# Side-chain requirements of a minibinder for a mayfly acylphosphatase

The target was an acylphosphatase from the mayfly family Baetidae, possibly a single domain of the full protein.

Target sequence: MDWSEHSPLNGELISVDFEVFGKVQGVSYRKYAVAAAEKFNVRGWCKNTAKGSVRGNIEGPKAQVYLMKDWIRNEGSPYSKTESVEFGMEINIPSYKYTDFSSMEEEDKEEEN

Starting binder, 68 residues: SPADLSPEEKEELRELTRDYFLLNEGDEESVDEIVKILFRVAKSNLGIDSEEALREIRRLVEEYLAQQ

Folding the sequences together gives this model.
Amino acid sequence: MDWSEHSPLNGELISVDFEVFGKVQGVSYRKYAVAAAEKFNVRGWCKNTAKGSVRGNIEGPKAQVYLMKDWIRNEGSPYSKTESVEFGMEINIPSYKYTDFSSMEEEDKEEEN
Amino acid sequence: SPADLSPEEKEELRELTRDYFLLNEGDEESVDEIVKILFRVAKSNLGIDSEEALREIRRLVEEYLAQQ
Repeated sequence: MDWSEHSPLNGELISVDFEVFGKVQGVSYRKYAVAAAEKFNVRGWCKNTAKGSVRGNIEGPKAQVYLMKDWIRNEGSPYSKTESVEFGMEINIPSYKYTDFSSMEEEDKEEEN
Repeated sequence: SPADLSPEEKEELRELTRDYFLLNEGDEESVDEIVKILFRVAKSNLGIDSEEALREIRRLVEEYLAQQ
């Protein structure tokens, strides 16, 4: 079996939202998530939430997204302690929405009262 | 037998195995450790959780490494 051949299914892109709970803020989680996303060639974003979790989105070819999901579930940053992870529905997308995987600052809701 | 992996399941495991090696170039993980990781990923994301899957993953990993 020739491993160098590309399957047509490798071009299918999916997107999945996530939220990680535990000791995941103040431990460089987002920095390491950016590095992991570069390794697994996935795009998206992550940010700290007001409730102490990290949430975001990953998009890319199915198998690559699954390797990133495994990093989120089972590794995280060196000093993080993942207690639970929530993944949303996997959604097929026709093309990438993002150009990279970026760490975002949690923004104040200045337009909200 | 009816317990065998479907062609679709085999293709999913093959794709996962290929992508693992492409994305983890230079890693020195043992065959056993690689098989363990791939089985965990298949179980969590593809719902593929059987002894047949574990054997197929090992076969795929060994086949990949044999081809260099």

The site on the target comprised helical residues K39, F40, A63, Q64, Y66, L67, K69, D70, R73 and N74, together with loop residues S7, P8, L9, N10 and N41. All structures and binding outcomes were computed, and none has experimental support. A script chose the mutations and applied them to the best design so far, termed the current lead.

## 1. E15L and L46R

For E15L with L46R, the model expected binding to fall. The mutations lay in binder helices 1 and 2, respectively. Neither this candidate nor the starting design could be placed reliably on the target, so contacts could not explain the decline. The starting design remained the current lead.

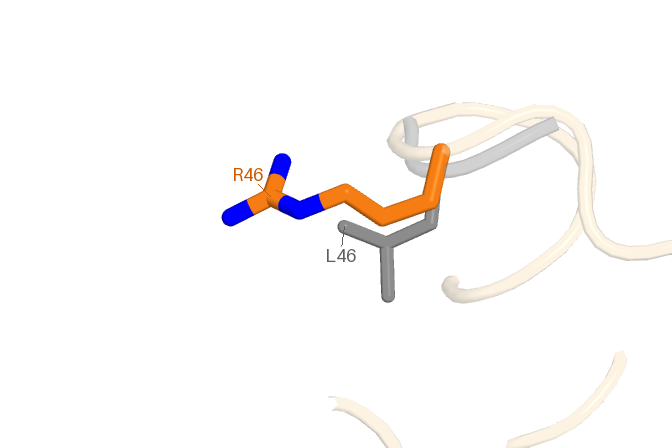
L46R, with the old binder laid onto the new pose, has its old side chain in gray and its new one in orange, while target residues, otherwise blue, are too distant to draw. These views use one predicted model apiece and draw its polar contacts as dashes; only those that persist from model to model count as bonds in the text.

## 2. S44N

The predicted outcome of S44N for engagement of the target was a large improvement. The binder acquired a well-defined pose, in which N44 of helix 2 rested against target R73. Asparagine reaches farther than serine while remaining polar, which may have suited this charged neighbour. S44N was carried forward.

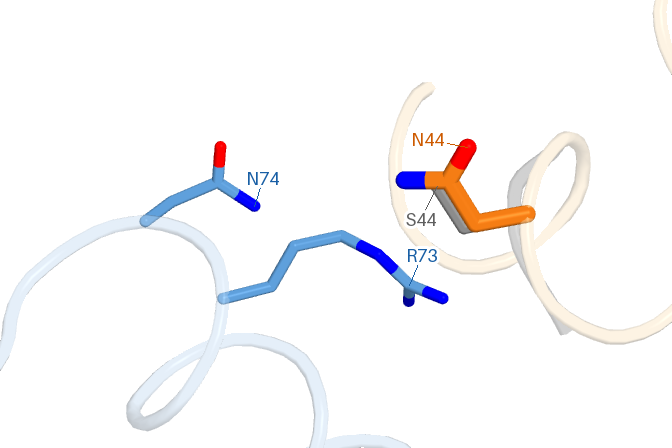
Binder mutation S44N is shown with target R73 and N74.

## 3. R14E and L46V

The candidate bearing R14E and L46V was modelled as a severely compromised binder. In helix 1, position 14 exchanged its contact with target W3 for one with M1, which binder E63 also touched and hydrogen-bonded through the target backbone. The shorter V46 still met target Y66. Arginine can lie favorably across a tryptophan ring, so its loss may have mattered, although the two mutations were not separated.

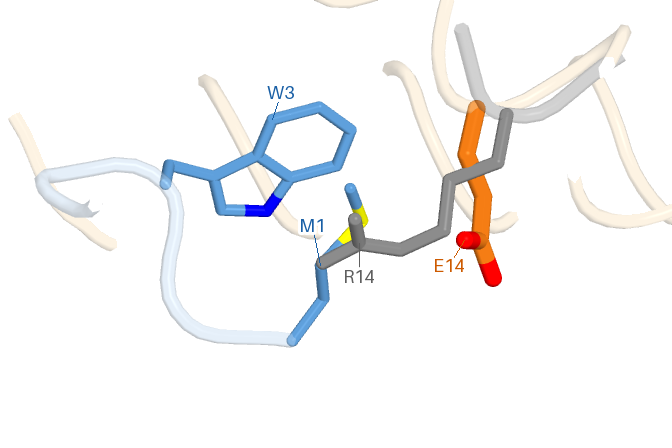
Binder mutation R14E is shown with target M1 and W3.

## 4. L16K

With L16K, the direction of predicted binding was sharply downward. In the current lead, L16 of helix 1 lay against target A63 and L67, whereas the lysine candidate had no dependable pose. The likely cause was the cost of burying a charge against a nonpolar patch.

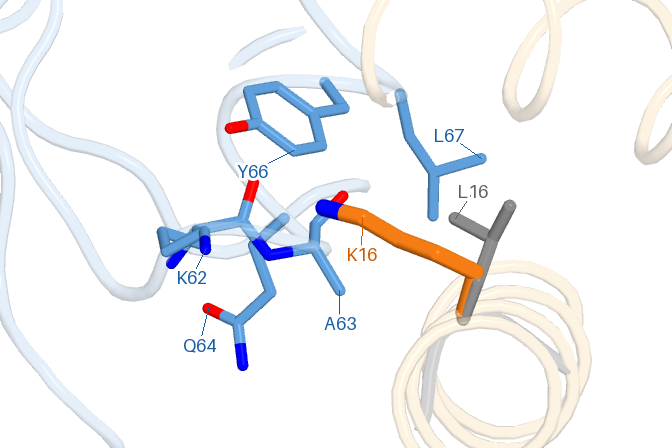
L16K, laid onto the earlier design's pose, appears with target K62, A63, Q64, Y66 and L67.

## 5. R18M and N24Y

Introduced together, R18M and N24Y were a major setback for predicted binding. Binder R18, in helix 1, had leaned on target W3, and loop residue N24 had formed a hydrogen bond with target K39. The candidate could no longer be positioned with confidence. Either removing the charge beside the tryptophan or replacing a small amide with a bulky ring could have been responsible.

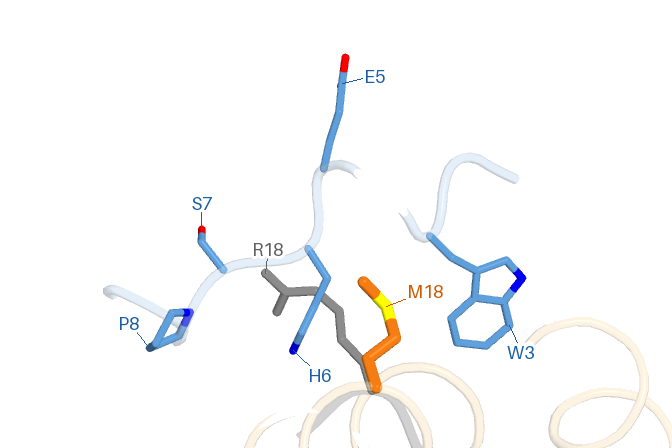
Binder mutation R18M is shown with target W3, E5, H6, S7 and P8.

## 6. E15K and L23T

For E15K with L23T, the model expected binding to fall steeply. Within helix 1, E15 had only grazed target A63, while L23 had nestled against target F40 and Q64. No reliable pose survived. Threonine, shorter and more polar than leucine, would probably cover the phenylalanine poorly, but the charge reversal at position 15 may also have contributed.

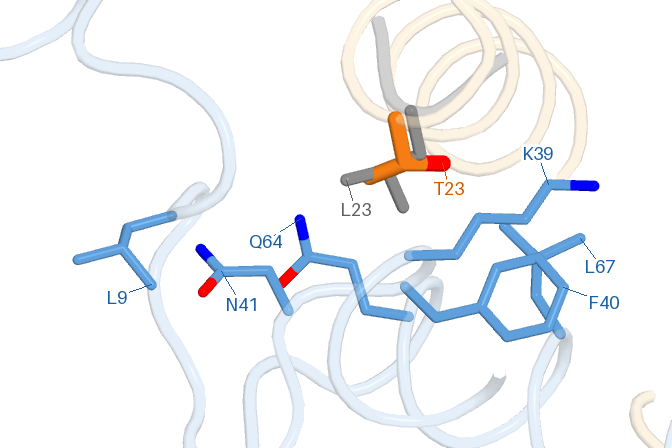
Binder mutation L23T is shown with target L9, K39, F40, N41, Q64 and L67.

## 7. Q67A

The computed outcome of Q67A for engagement of the target was essentially no change. Binder Q67, near the end of helix 3, had rested on target W3, which alanine only brushed. That contact therefore appeared dispensable, and the current lead was retained.

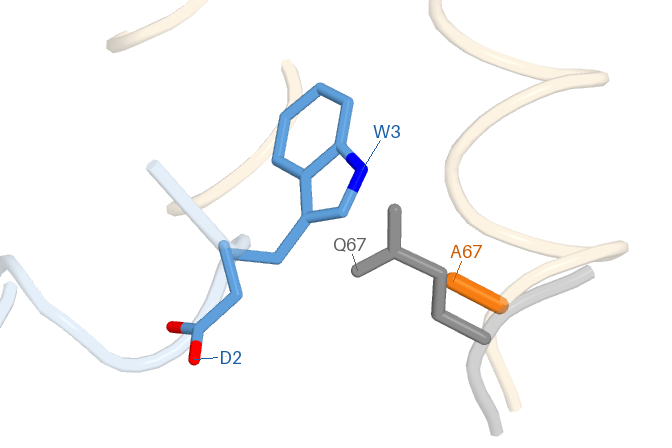
Binder mutation Q67A is shown with target D2 and W3.

## 8. E11A

Candidate E11A behaved in the model as a binder roughly equivalent to the current lead. Neither glutamate nor alanine at this helix 1 position made persistent contact with the target, consistent with a side chain outside the interface. The candidate was not adopted.

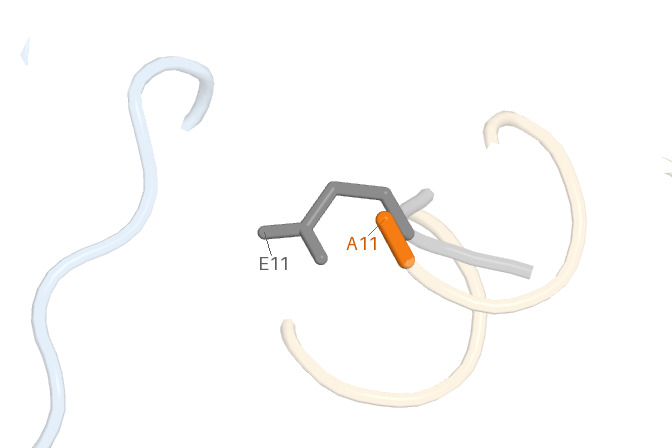
Binder mutation E11A is shown with no target residue near enough to draw.

## 9. N44D and N45A

With N44D and N45A, predicted binding moved downward. In helix 2, D44 formed a salt bridge with target R73 and touched Y66. Binder A45 kept contact with target Y66 but traded the hydrogen bond to K69 for a backbone one to K62. Elsewhere, binder N24 settled against target K39, while binder L16 lost target A63 and L67, and binder L46 lost Y66. The new interactions apparently did not repay the lost nonpolar packing.

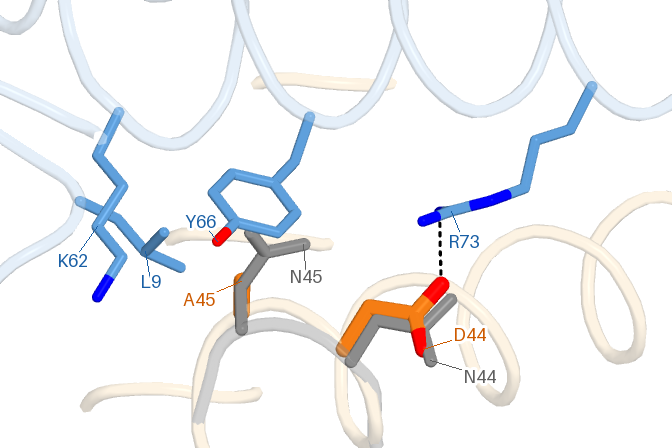
N45A and N44D, with the old binder laid onto the new pose, appear with target L9, K62, Y66 and R73.

## 10. D19I and E25V

Introduced into this binder, D19I and E25V improved predicted binding. In helix 1, D19 had met target A63, and isoleucine reached Q64 as well. Loop residue E25 had lacked a stable partner, whereas valine lay against target K39 and F40. The pose shifted, separating binder L16 from target A63 and binder T17 from target W3, and breaking the hydrogen bond from binder N24 to target K39.

Replacing carboxylates with branched hydrocarbons plausibly gave better cover to the target's nonpolar surface, although neither mutation could be credited alone. Both joined S44N in the current lead.

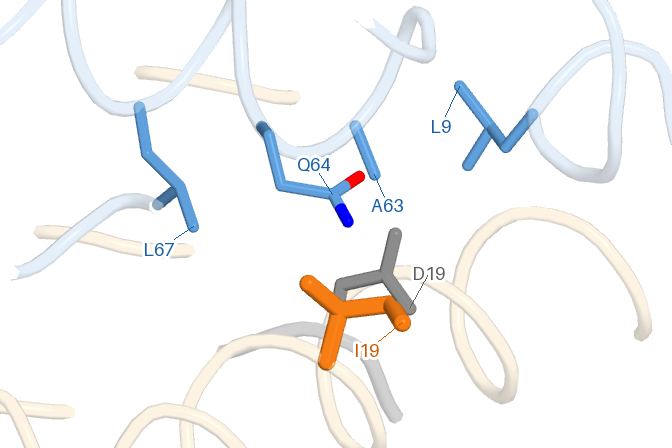
Binder mutation D19I is shown with target L9, A63, Q64 and L67.

## 11. I37L and R40D

For I37L with R40D, the model expected binding to weaken. Binder R40, in helix 2, had formed a salt bridge with target D70 and lain against N74; aspartate merely skimmed both. Position 37 stayed marginal, brushing target D70 and now L67 too. The simplest inference was that an attractive charge pair had given way to a repulsive one.

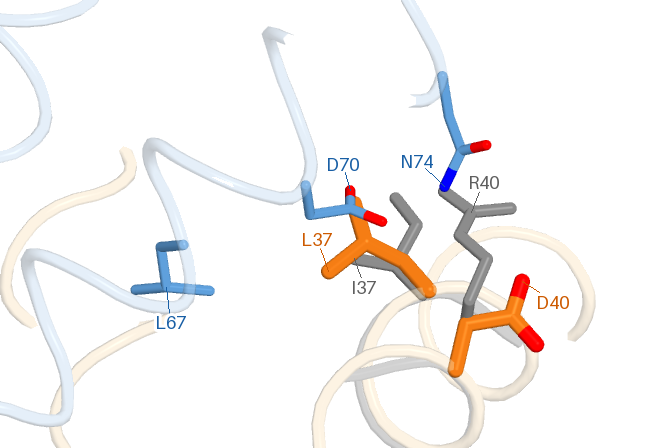
Binder mutations R40D and I37L are shown with target L67, D70 and N74.

## 12. E15L and L46Q

The predicted outcome of E15L with L46Q was a large loss of engagement. In the current lead, both binder residues adjoined target L9, and L46 also lay against target Y66. The candidate had no trustworthy pose. A polar amide may have been a poor substitute for leucine on this hydrophobic surface, though the share due to E15L was unresolved.

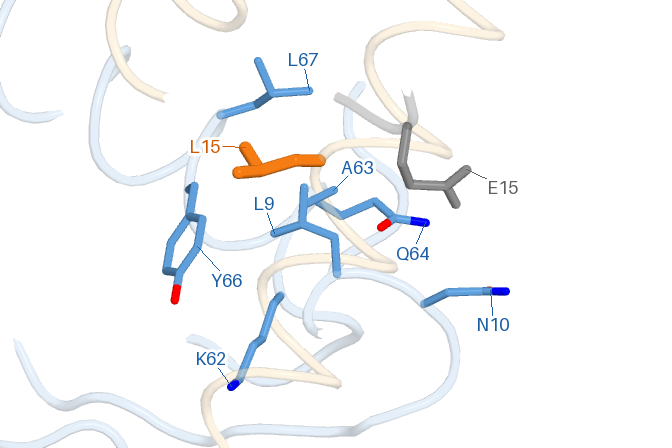
E15L, laid onto the earlier design's pose, appears with target L9, N10, K62, A63, Q64, Y66 and L67.

## 13. L16F and R40F

The candidate carrying L16F and R40F was modelled as a greatly compromised binder. Binder L16 had lightly touched target L9, A63 and L67, while R40 had engaged target D70 and N74. With both replaced, the placement became uncertain. Phenylalanine could not preserve the salt bridge, and its rigid ring may also have been too large for position 16.

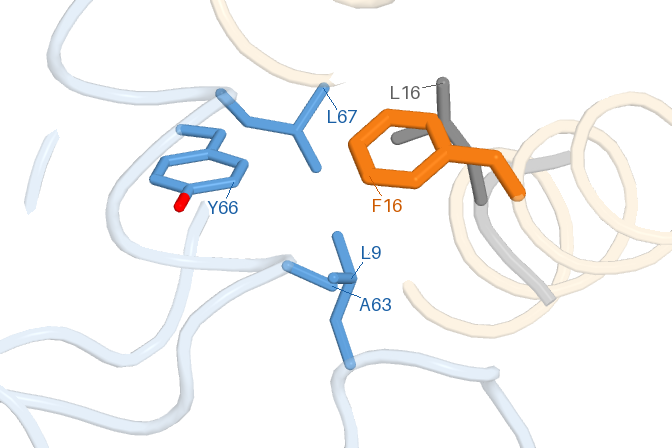
Binder mutation L16F is shown with target L9, A63, Y66 and L67.

## 14. V41M

With V41M, predicted binding moved in neither direction. In helix 2, methionine kept valine's contacts with target Y66 and D70 and added L67. As the pose shifted, binder R14 reached target M1 and binder L16 met target A63 and Y66, but binder V25 left target K39. The added contacts brought no evident net benefit, and V41 was kept.

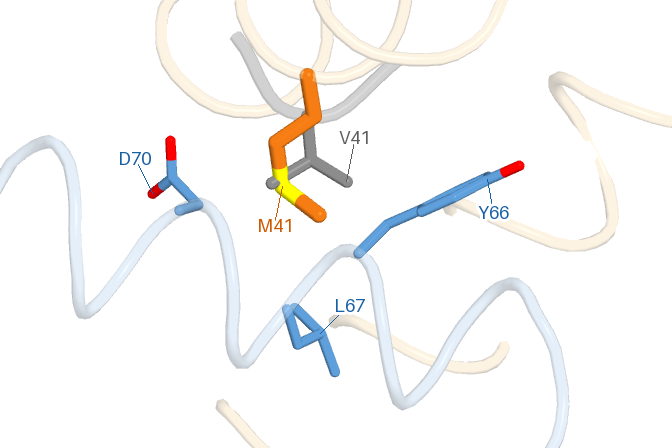
Binder mutation V41M is shown with target Y66, L67 and D70.

## 15. L16P and I19V

Introduced together, L16P and I19V were about neutral for predicted binding. Of leucine's light contacts, P16 retained only target A63, while V19 kept target A63 and Q64 and added L9. In the altered pose, binder T17, L22 and N44 gained contact with target W3, L9 and R73, respectively. Proline usually disturbs a helix, so the rearrangement may have offset a cost. The current lead was unchanged.

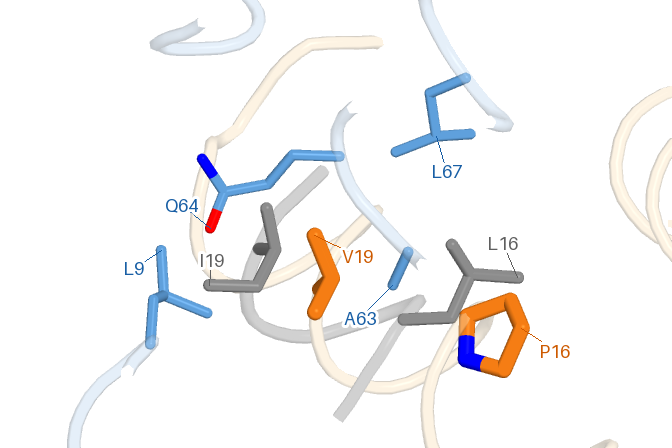
Binder mutations I19V and L16P are shown with target L9, A63, Q64 and L67.

## 16. L23S and R40N

For L23S with R40N, the model expected binding to drop sharply. Binder S23 still touched target F40, but N40 lost the salt bridge and only grazed target D70 and N74. Binder V25 also withdrew from target K39 and F40, although binder V41 gained target L67. Weakening both the charge pairing and the nonpolar patch probably accounted for the size of the loss.

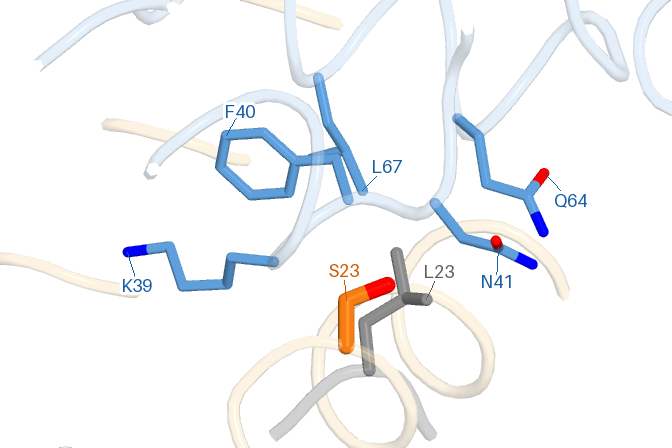
Binder mutation L23S is shown with target K39, F40, N41, Q64 and L67.

## 17. A3S, E9Q, E11A and E28G

The predicted outcome of A3S, E9Q, E11A and E28G for engagement of the target was an improvement. Binder loop positions 3 and 28 and helix 1 position 9 had no lasting target contact before or after, and position 11 lost a faint one with target S7. Contacts thus did not explain the gain. Reduced negative charge or altered loop flexibility might have helped, though E11A alone had been neutral in an earlier lead. All four mutations were carried forward.

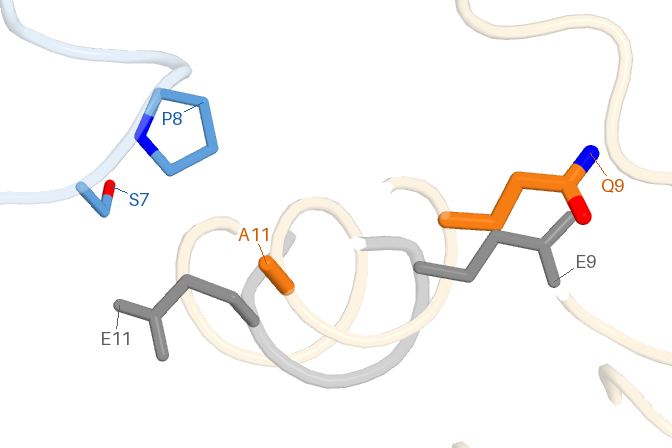
Binder mutations E11A and E9Q are shown with target S7 and P8.

## The final design and the preferences of the target

Candidate 17 was the best design overall, with a confidently modelled interface and far better predicted binding than the start. It carried A3S, E9Q, E11A, D19I, E25V, E28G and S44N.

Final sequence: SPSDLSPEQKAELRELTRIYFLLNVGDGESVDEIVKILFRVAKNNLGIDSEEALREIRRLVEEYLAQQ

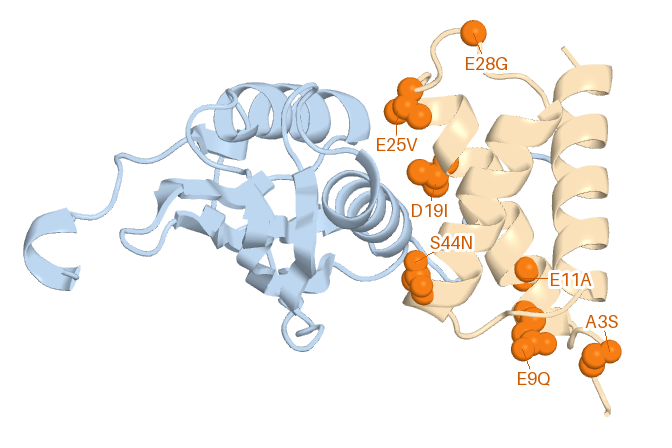
The final complex is shown with the target in pale blue, the binder in pale orange and the side chains that differ from the start as orange spheres.

On binder helix 2, the predictions favored arginine at position 40, opposite target D70, and asparagine at 44, beside target R73; S44N was the only mutation to bring a gain on its own. Target Y66 was covered by binder V41, N45 and L46, with N45 also hydrogen-bonding to target K69. Methionine served about as well as valine at position 41.

On helix 1 and the following loop, the predictions favored aliphatic side chains: L16 against target A63 and L67, I19 against target A63 and Q64, and L23 and V25 around target F40. Binder E15 bordered this patch, lying along target S7, L9 and N10.

The clearest substitution to avoid was lysine at binder position 16, although proline was tolerated there alongside I19V. Every candidate that replaced binder E15, L23, R40 or L46 also fared worse, as did those altering R14, R18 with N24, or N44 with N45, but these mutations always came in pairs, leaving individual blame uncertain. Overall, the predictions favored keeping the nonpolar cover and the salt bridge to target D70 together, and did not reward extra contacts for their own sake.